# A nanobody against an acidic loop surface of an SRCR domain

The binder covered a surface made mostly of loops, where a cluster of acidic side chains lay between an exposed lysine and a tryptophan–proline patch. The target was an SRCR domain-containing protein from jawed vertebrates (Gnathostomata). All structures and outcomes here came from computational prediction, and none was measured.

Target sequence: MPSAMPSPCSAPCILAALLFLWAQAQAQNEPAKIQLRLAGSKRKHNEGRVEVYYNGEWGTVCDDDFSIYAATVVCRELGYVEAVSWSPSAKFGQGEGRIWLDNVHCTGREVTLAECSSNGFGVSDCKHSEDVGVVCSTRRIPGFRFVGALANNVEVNHCHYSASPSKPSRS

Starting nanobody: QVQLQESGGGLVQPGGSLRLSCAASGSISIIYKMGWYRQAPGKQREPVAISWDDGSTEYAEPVKGRFTISRDNAQNKVYLQMNSLKPEDTAVYYCWLRDIGIYVKSWGQGTQVTVSS

Predicted structure:
Amino acid sequence: MPSAMPSPCSAPCILAALLFLWAQAQAQNEPAKIQLRLAGSKRKHNEGRVEVYYNGEWGTVCDDDFSIYAATVVCRELGYVEAVSWSPSAKFGQGEGRIWLDNVHCTGREVTLAECSSNGFGVSDCKHSEDVGVVCSTRRIPGFRFVGALANNVEVNHCHYSASPSKPSRS
Amino acid sequence: QVQLQESGGGLVQPGGSLRLSCAASGSISIIYKMGWYRQAPGKQREPVAISWDDGSTEYAEPVKGRFTISRDNAQNKVYLQMNSLKPEDTAVYYCWLRDIGIYVKSWGQGTQVTVSS
Repeated sequence: MPSAMPSPCSAPCILAALLFLWAQAQAQNEPAKIQLRLAGSKRKHNEGRVEVYYNGEWGTVCDDDFSIYAATVVCRELGYVEAVSWSPSAKFGQGEGRIWLDNVHCTGREVTLAECSSNGFGVSDCKHSEDVGVVCSTRRIPGFRFVGALANNVEVNHCHYSASPSKPSRS
Repeated sequence: QVQLQESGGGLVQPGGSLRLSCAASGSISIIYKMGWYRQAPGKQREPVAISWDDGSTEYAEPVKGRFTISRDNAQNKVYLQMNSLKPEDTAVYYCWLRDIGIYVKSWGQGTQVTVSS
């Protein structure tokens, strides 16, 4: 049995190990990573068709069972304080590709749309004529950074602000 | 409120056929889409067949060529003809619809289909 005395820096090493284990546990509990954007033609920047980046592809969200609570989650994830309204029936134009989410049910307190219940990613009974859109408040959540016209970062309408408590801000 | 009632489920041998029926009643204006979901034990509910108001249809890949959806708009009914049934088709089959102006789906109680020898 080794009988080495603890070194003077044993407490900092133990703390670092505990912080590392805590961080690993937090990462395992994180929801699926998605990105959101608002799309469509003839629209303000705070409104549009909801599009979701998942599994390497942009896709849409169906209007079946959609609600103001789901719109609120979308708008907050995009850095707006709240949703004003939502629009069914591809009011902001039909998207293309996958329909990633259908029958979305949110409480309105989720930090990402990925936490809301649904049929599962890619499971849908919809056409793009049912693509949902939202109208977000123009008020922004304090601390969110939108990369506007002065920056070339393509992630301007995406933020995992509250899902990564120690993640450095990147635009 | 819309009420949906399925019928036609039951026990059938592999290779057999069943015809499911679903009758809709209540305050219905125009049915935008209707169809069938199924849920096997321990699995998530999944779409099976869909019929839209423009006459178009879609089927889940495992049932293409074996199942046929049809609808009677005058009677607010939808049917699912299930041919060449397999044990994997064993599930509770749920009828559903969406009215054109209402974005919340209406669901039936479900009817059991069991395919076994």

Residues are numbered sequentially along each chain, without an antibody numbering scheme. Initially, the binder's Lys33, Arg98 and Lys105 faced the target's Asp63, Asp64, Asp102, Asp125 and Glu130. Each mutant was made from, and compared with, the baseline, meaning the best design so far. All changes were in the binder.

## The Cys126–Lys127 loop and the periphery

The first mutant, Trp52 to Phe in CDR2 with Asp99 to Glu in CDR3, outperformed the starting design in silico. The smaller ring stayed against target Lys127 but left Cys126, and position 99 had no stable contact in either form. The binder's Tyr32 and Tyr37 gained hydrogen bonds to target Glu130 and Asn103, respectively, perhaps reflecting a closer fit. Both changes were kept.

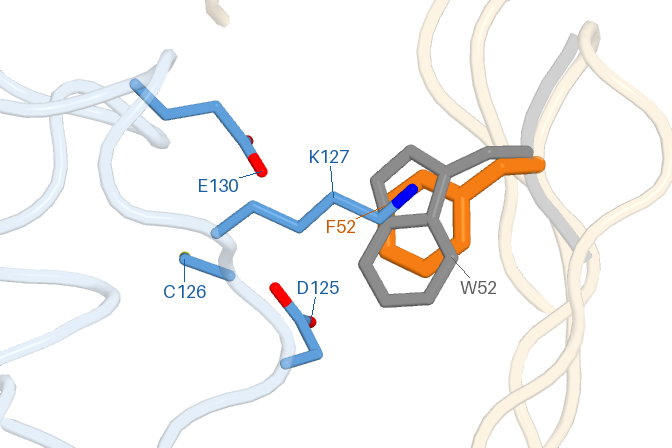
Trp52 to Phe near target Cys126 and Lys127, with the old side chain gray, the new one orange and target residues blue. Only one of the repeated predictions is pictured each time, with dashes for its possible hydrogen bonds; the text counts only contacts that most of the models share.

With Glu58 to Lys in CDR2 and Ile100 to Val in CDR3, computed binding went up. Glu58 had made no lasting contact, whereas lysine hydrogen-bonded to the backbone of target Cys126 and plausibly suited the acidic surface better. Position 100 remained off the interface, and framework Gln44 came to rest against target Asn119. This mutant became the baseline.

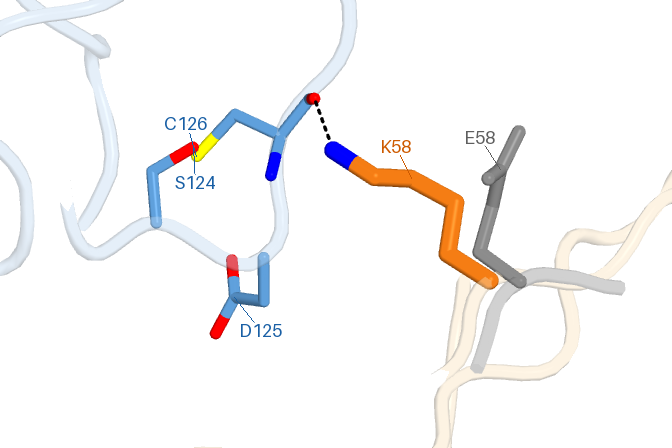
Glu58 to Lys beside target Ser124, Asp125 and Cys126.

Ile30 to Ser in CDR1 with Thr57 to Ile in CDR2 ranked about level with the baseline. Neither position engaged the target before or after, although the binder's Gln44 lost its packing on target Asn119. The changes were not kept.

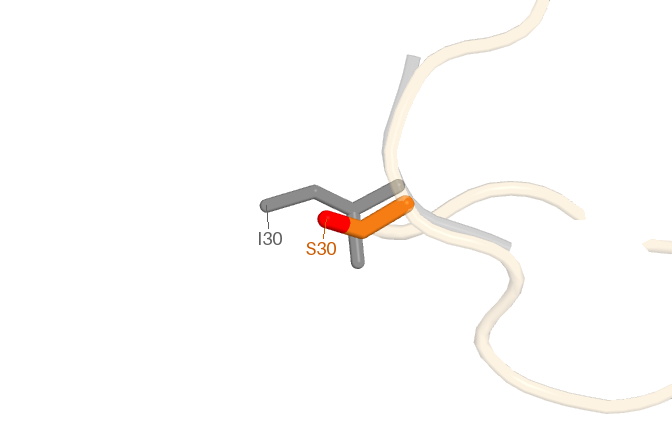
Ile30 to Ser, with no target residue near enough to be drawn.

## The acidic cluster and Trp86

Changing Ile50 to Lys in CDR2 and Tyr103 to Lys in CDR3 sent computed binding sharply down. The pose shifted, and Lys50, still lying against target Asp125, formed salt bridges with it, Asp64 and Glu130. However, the binder's Lys33 lost its bonds to Asp125, suggesting competition between the lysines. Tyr103 had covered target Asp63, Trp86 and Pro88 and hydrogen-bonded to Asp65 and Ser89, while its replacement reached only Trp86.

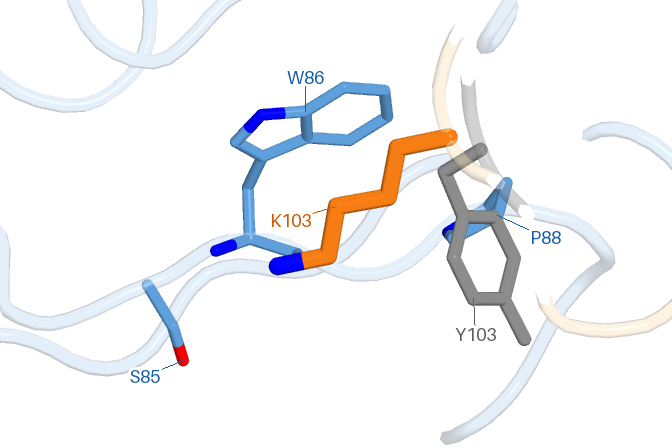
Tyr103 to Lys near target Trp86 and Pro88, with the old binder laid onto the new pose.

Tyr32 to Leu in CDR1 with Arg98 to Lys in CDR3 underperformed in silico. Leucine only grazed target Glu130, which tyrosine had both contacted closely and hydrogen-bonded. Lys98 kept the salt bridges to target Asp63, Asp64 and Glu130, but the binder's Tyr103 and Lys105 lost some contacts. Preserving the charge was not enough in this pairing.

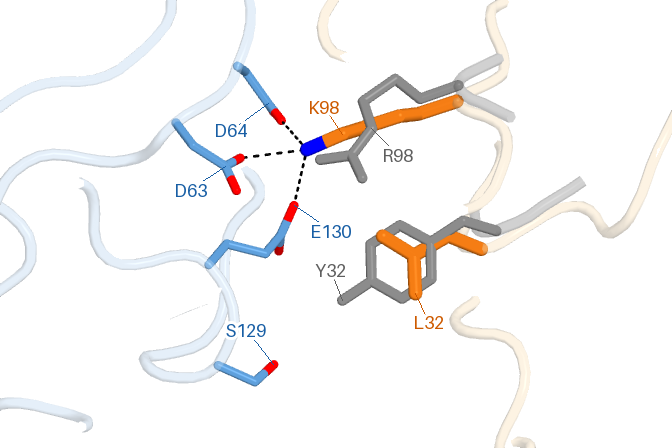
Arg98 to Lys and Tyr32 to Leu near target Asp63, Asp64 and Glu130.

The mutant carrying Asp54 to Asn in CDR2 and Lys105 to Leu in CDR3 ranked far worse. It could not be placed reliably on the target. Asp54 had paired with target Lys127, and Lys105 with Asp64, Asp102 and Asp125, so neutral replacements probably removed electrostatic anchors on both sides.

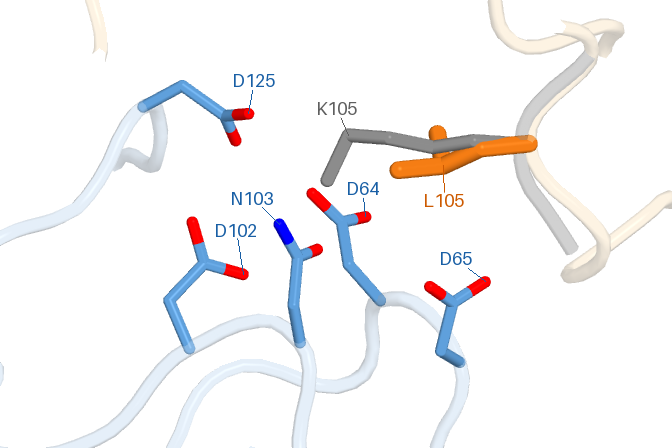
Lys105 to Leu near target Asp64, Asp102 and Asp125, with the mutant laid onto the baseline pose.

## Glu130, Lys127 and the adjoining aspartates

Tyr32 to Asp with Phe52 to Leu underperformed by a wide margin in silico. No dependable pose emerged. Aspartate would bring a like charge toward target Glu130, and leucine would offer Lys127 no flat ring, but these explanations remained inferences.

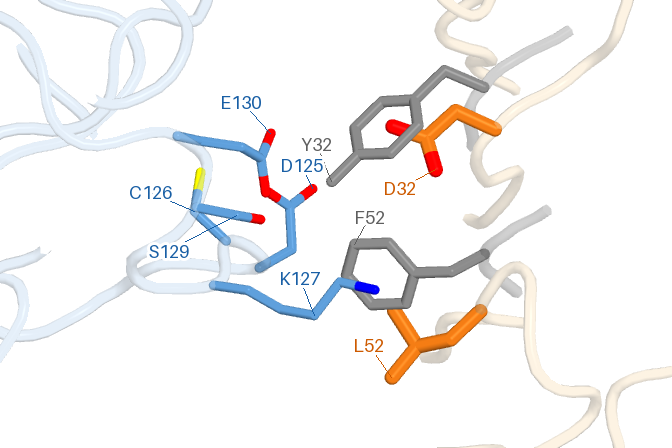
Phe52 to Leu and Tyr32 to Asp near target Lys127 and Glu130.

Computed binding went down with Phe52 to Trp and Lys105 to His. Tryptophan touched more of the target, lying against Asp125, Cys126 and Lys127 and hydrogen-bonding to Glu130. Histidine, shorter than lysine and mostly uncharged, still reached Asp64 and Asp125 but formed no salt bridges, a loss that may have outweighed the added contact.

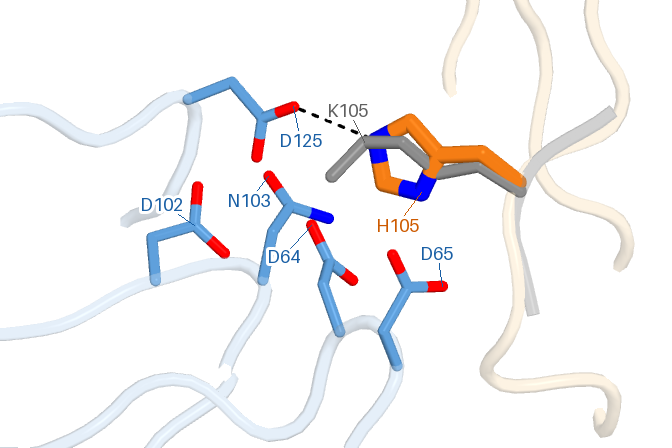
Lys105 to His among target Asp64, Asp102 and Asp125.

Tyr32 to Phe with Arg98 to Met ranked worse. Phenylalanine lay against target Lys127 and Glu130 but lacked the hydroxyl for a hydrogen bond. Methionine merely touched target Asp64, giving up arginine's salt bridges. Nonpolar contact appeared to be a poor substitute beside these carboxylates.

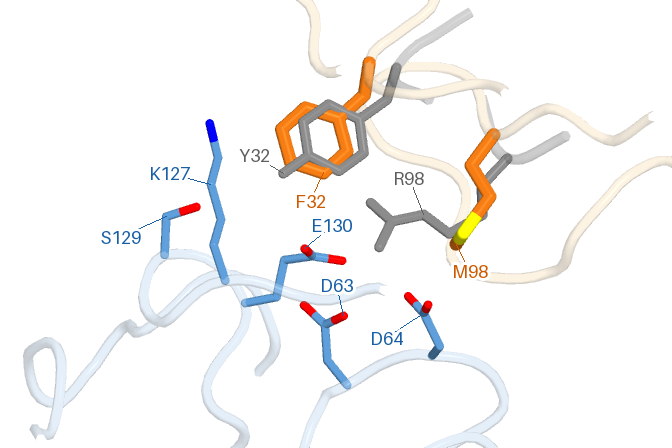
Tyr32 to Phe and Arg98 to Met near target Asp63, Asp64 and Glu130.

When Phe52 to Ser accompanied Lys58 to Val, computed binding fell steeply. The binder's placement became uncertain, possibly because it had lost both the ring against target Lys127 and the amine bonded to the Cys126 backbone.

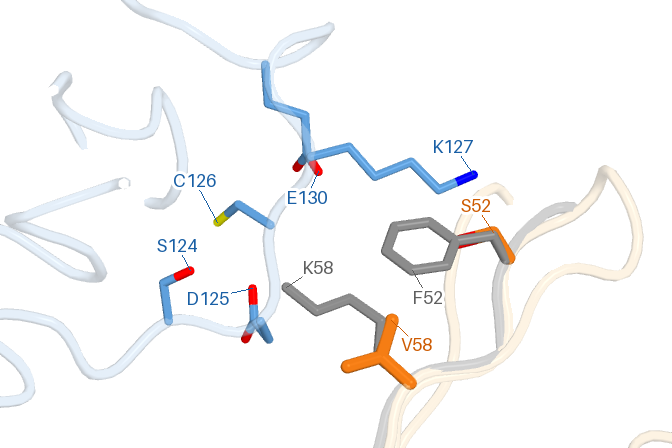
Phe52 to Ser and Lys58 to Val near target Cys126 and Lys127, with the mutant laid onto the baseline pose.

Tyr32 to Asp with Lys58 to Glu ranked much worse. No pose could be trusted, and both changes added negative charge facing an acidic surface. Glu58 had been compatible with a pose in the starting design, which cast suspicion on Asp32 or the combination.

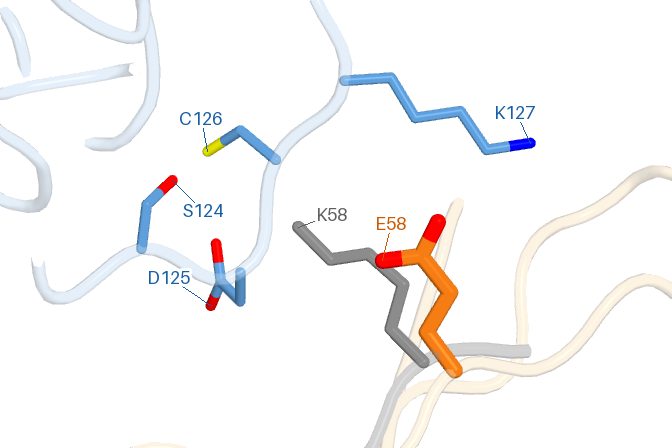
Lys58 to Glu beside target Asp125, Cys126 and Lys127.

Ile50 to Leu and Phe52 to Pro together underperformed greatly in silico. The prediction did not settle on a reliable complex. Leucine preserved the hydrophobic character that had faced target Asp125, whereas proline removed the ring from Lys127 and could have distorted CDR2, making it the likelier cause.

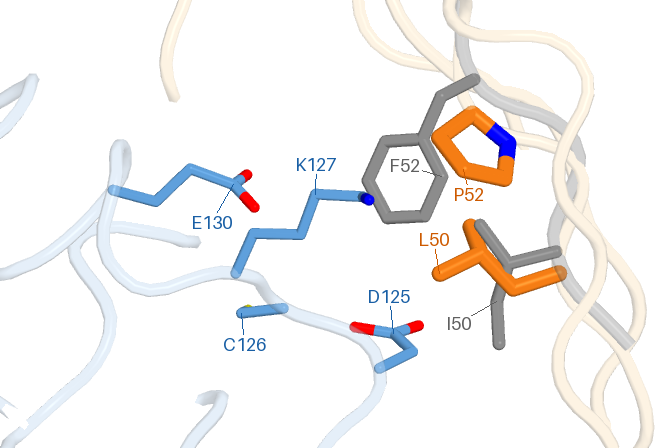
Phe52 to Pro and Ile50 to Leu near target Asp125 and Lys127.

## The flanks and center of the acidic cluster

Tyr32 to His with Tyr103 to Lys ranked far below the baseline. Histidine retained the hydrogen bond to target Glu130, though not the packing. Lys103 kept only its backbone bond to target Asp65, leaving Trp86 and Pro88 uncovered, and the binder's Lys105 lost its salt bridge to target Asp102. Both mutants containing Lys103 had fared badly, suggesting that this patch preferred an aromatic ring.

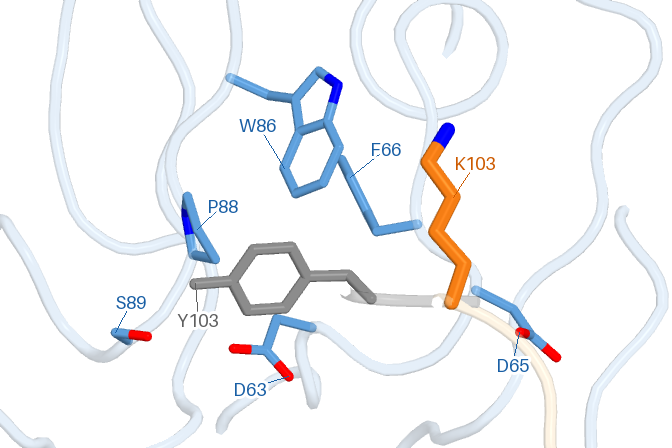
Tyr103 to Lys near target Asp65, Trp86 and Pro88.

For Phe52 to Tyr with Val100 to Ile, computed binding went down. Tyrosine stayed against target Lys127 and added a hydrogen bond to the Asp125 backbone, while position 100 remained out of contact. The binder's Gln44 left target Asn119, but it had also done so in the level-ranking mutant, so the contacts did not explain the decline.

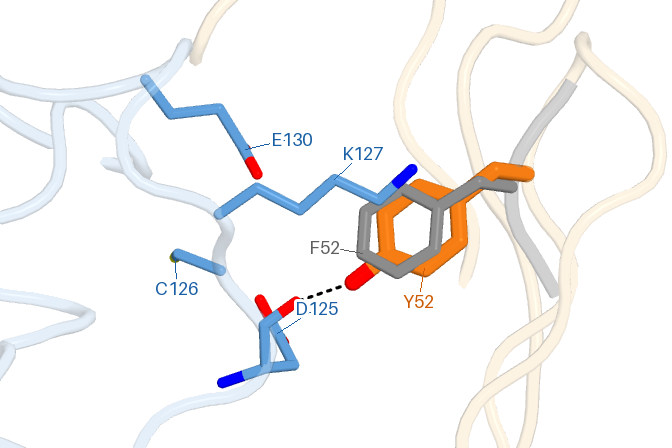
Phe52 to Tyr near target Asp125 and Lys127.

Lys58 to Ser with Arg98 to Ser underperformed severely in silico. No credible pose was found. Short, neutral serines probably could not replace lysine's reach to target Cys126 or arginine's salt bridges in the acidic cluster.

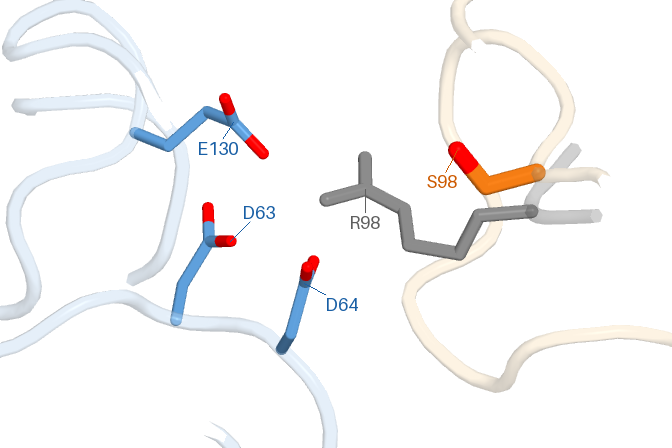
Arg98 to Ser near target Asp63, Asp64 and Glu130.

## The complete interface

The best design was the second mutant, carrying Trp52 to Phe, Glu58 to Lys, Asp99 to Glu and Ile100 to Val. It ranked far better than the start, and its interface was predicted with moderate confidence.

Final nanobody: QVQLQESGGGLVQPGGSLRLSCAASGSISIIYKMGWYRQAPGKQREPVAISFDDGSTKYAEPVKGRFTISRDNAQNKVYLQMNSLKPEDTAVYYCWLREVGIYVKSWGQGTQVTVSS

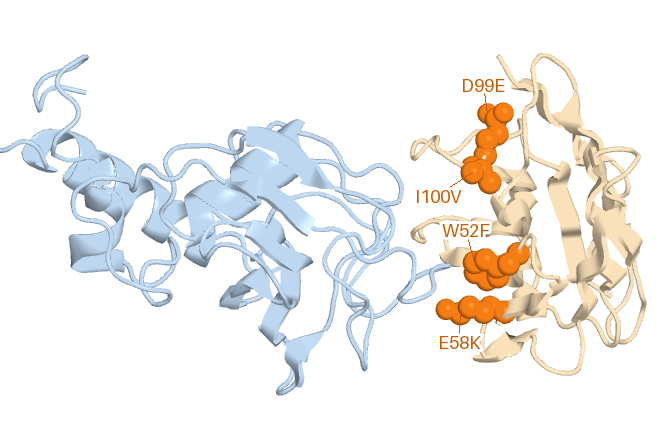
The final complex, with the target pale blue, the binder pale orange and side chains differing from the start as orange spheres.

Because changes came in pairs, individual preferences were inferred. The predictions favored long, positive side chains at binder positions 33, 98 and 105 against the target's acidic cluster, with Tyr37, Ile50 and Trp96 around target Asp125. On the flanks they favored binder Tyr103 over target Trp86 and Pro88, and Tyr32 against Glu130. The target's Cys126–Lys127 loop was best matched by binder Phe52, an acidic residue at 54 and Lys58.

The predictions argued against neutralizing the salt bridges, placing an acid at position 32, or removing the aromatic rings at 52 and 103. They also gave no support to adding lysines at 50 and 103, since this surface appeared to need positive charge at specific sites, framed by aromatic side chains.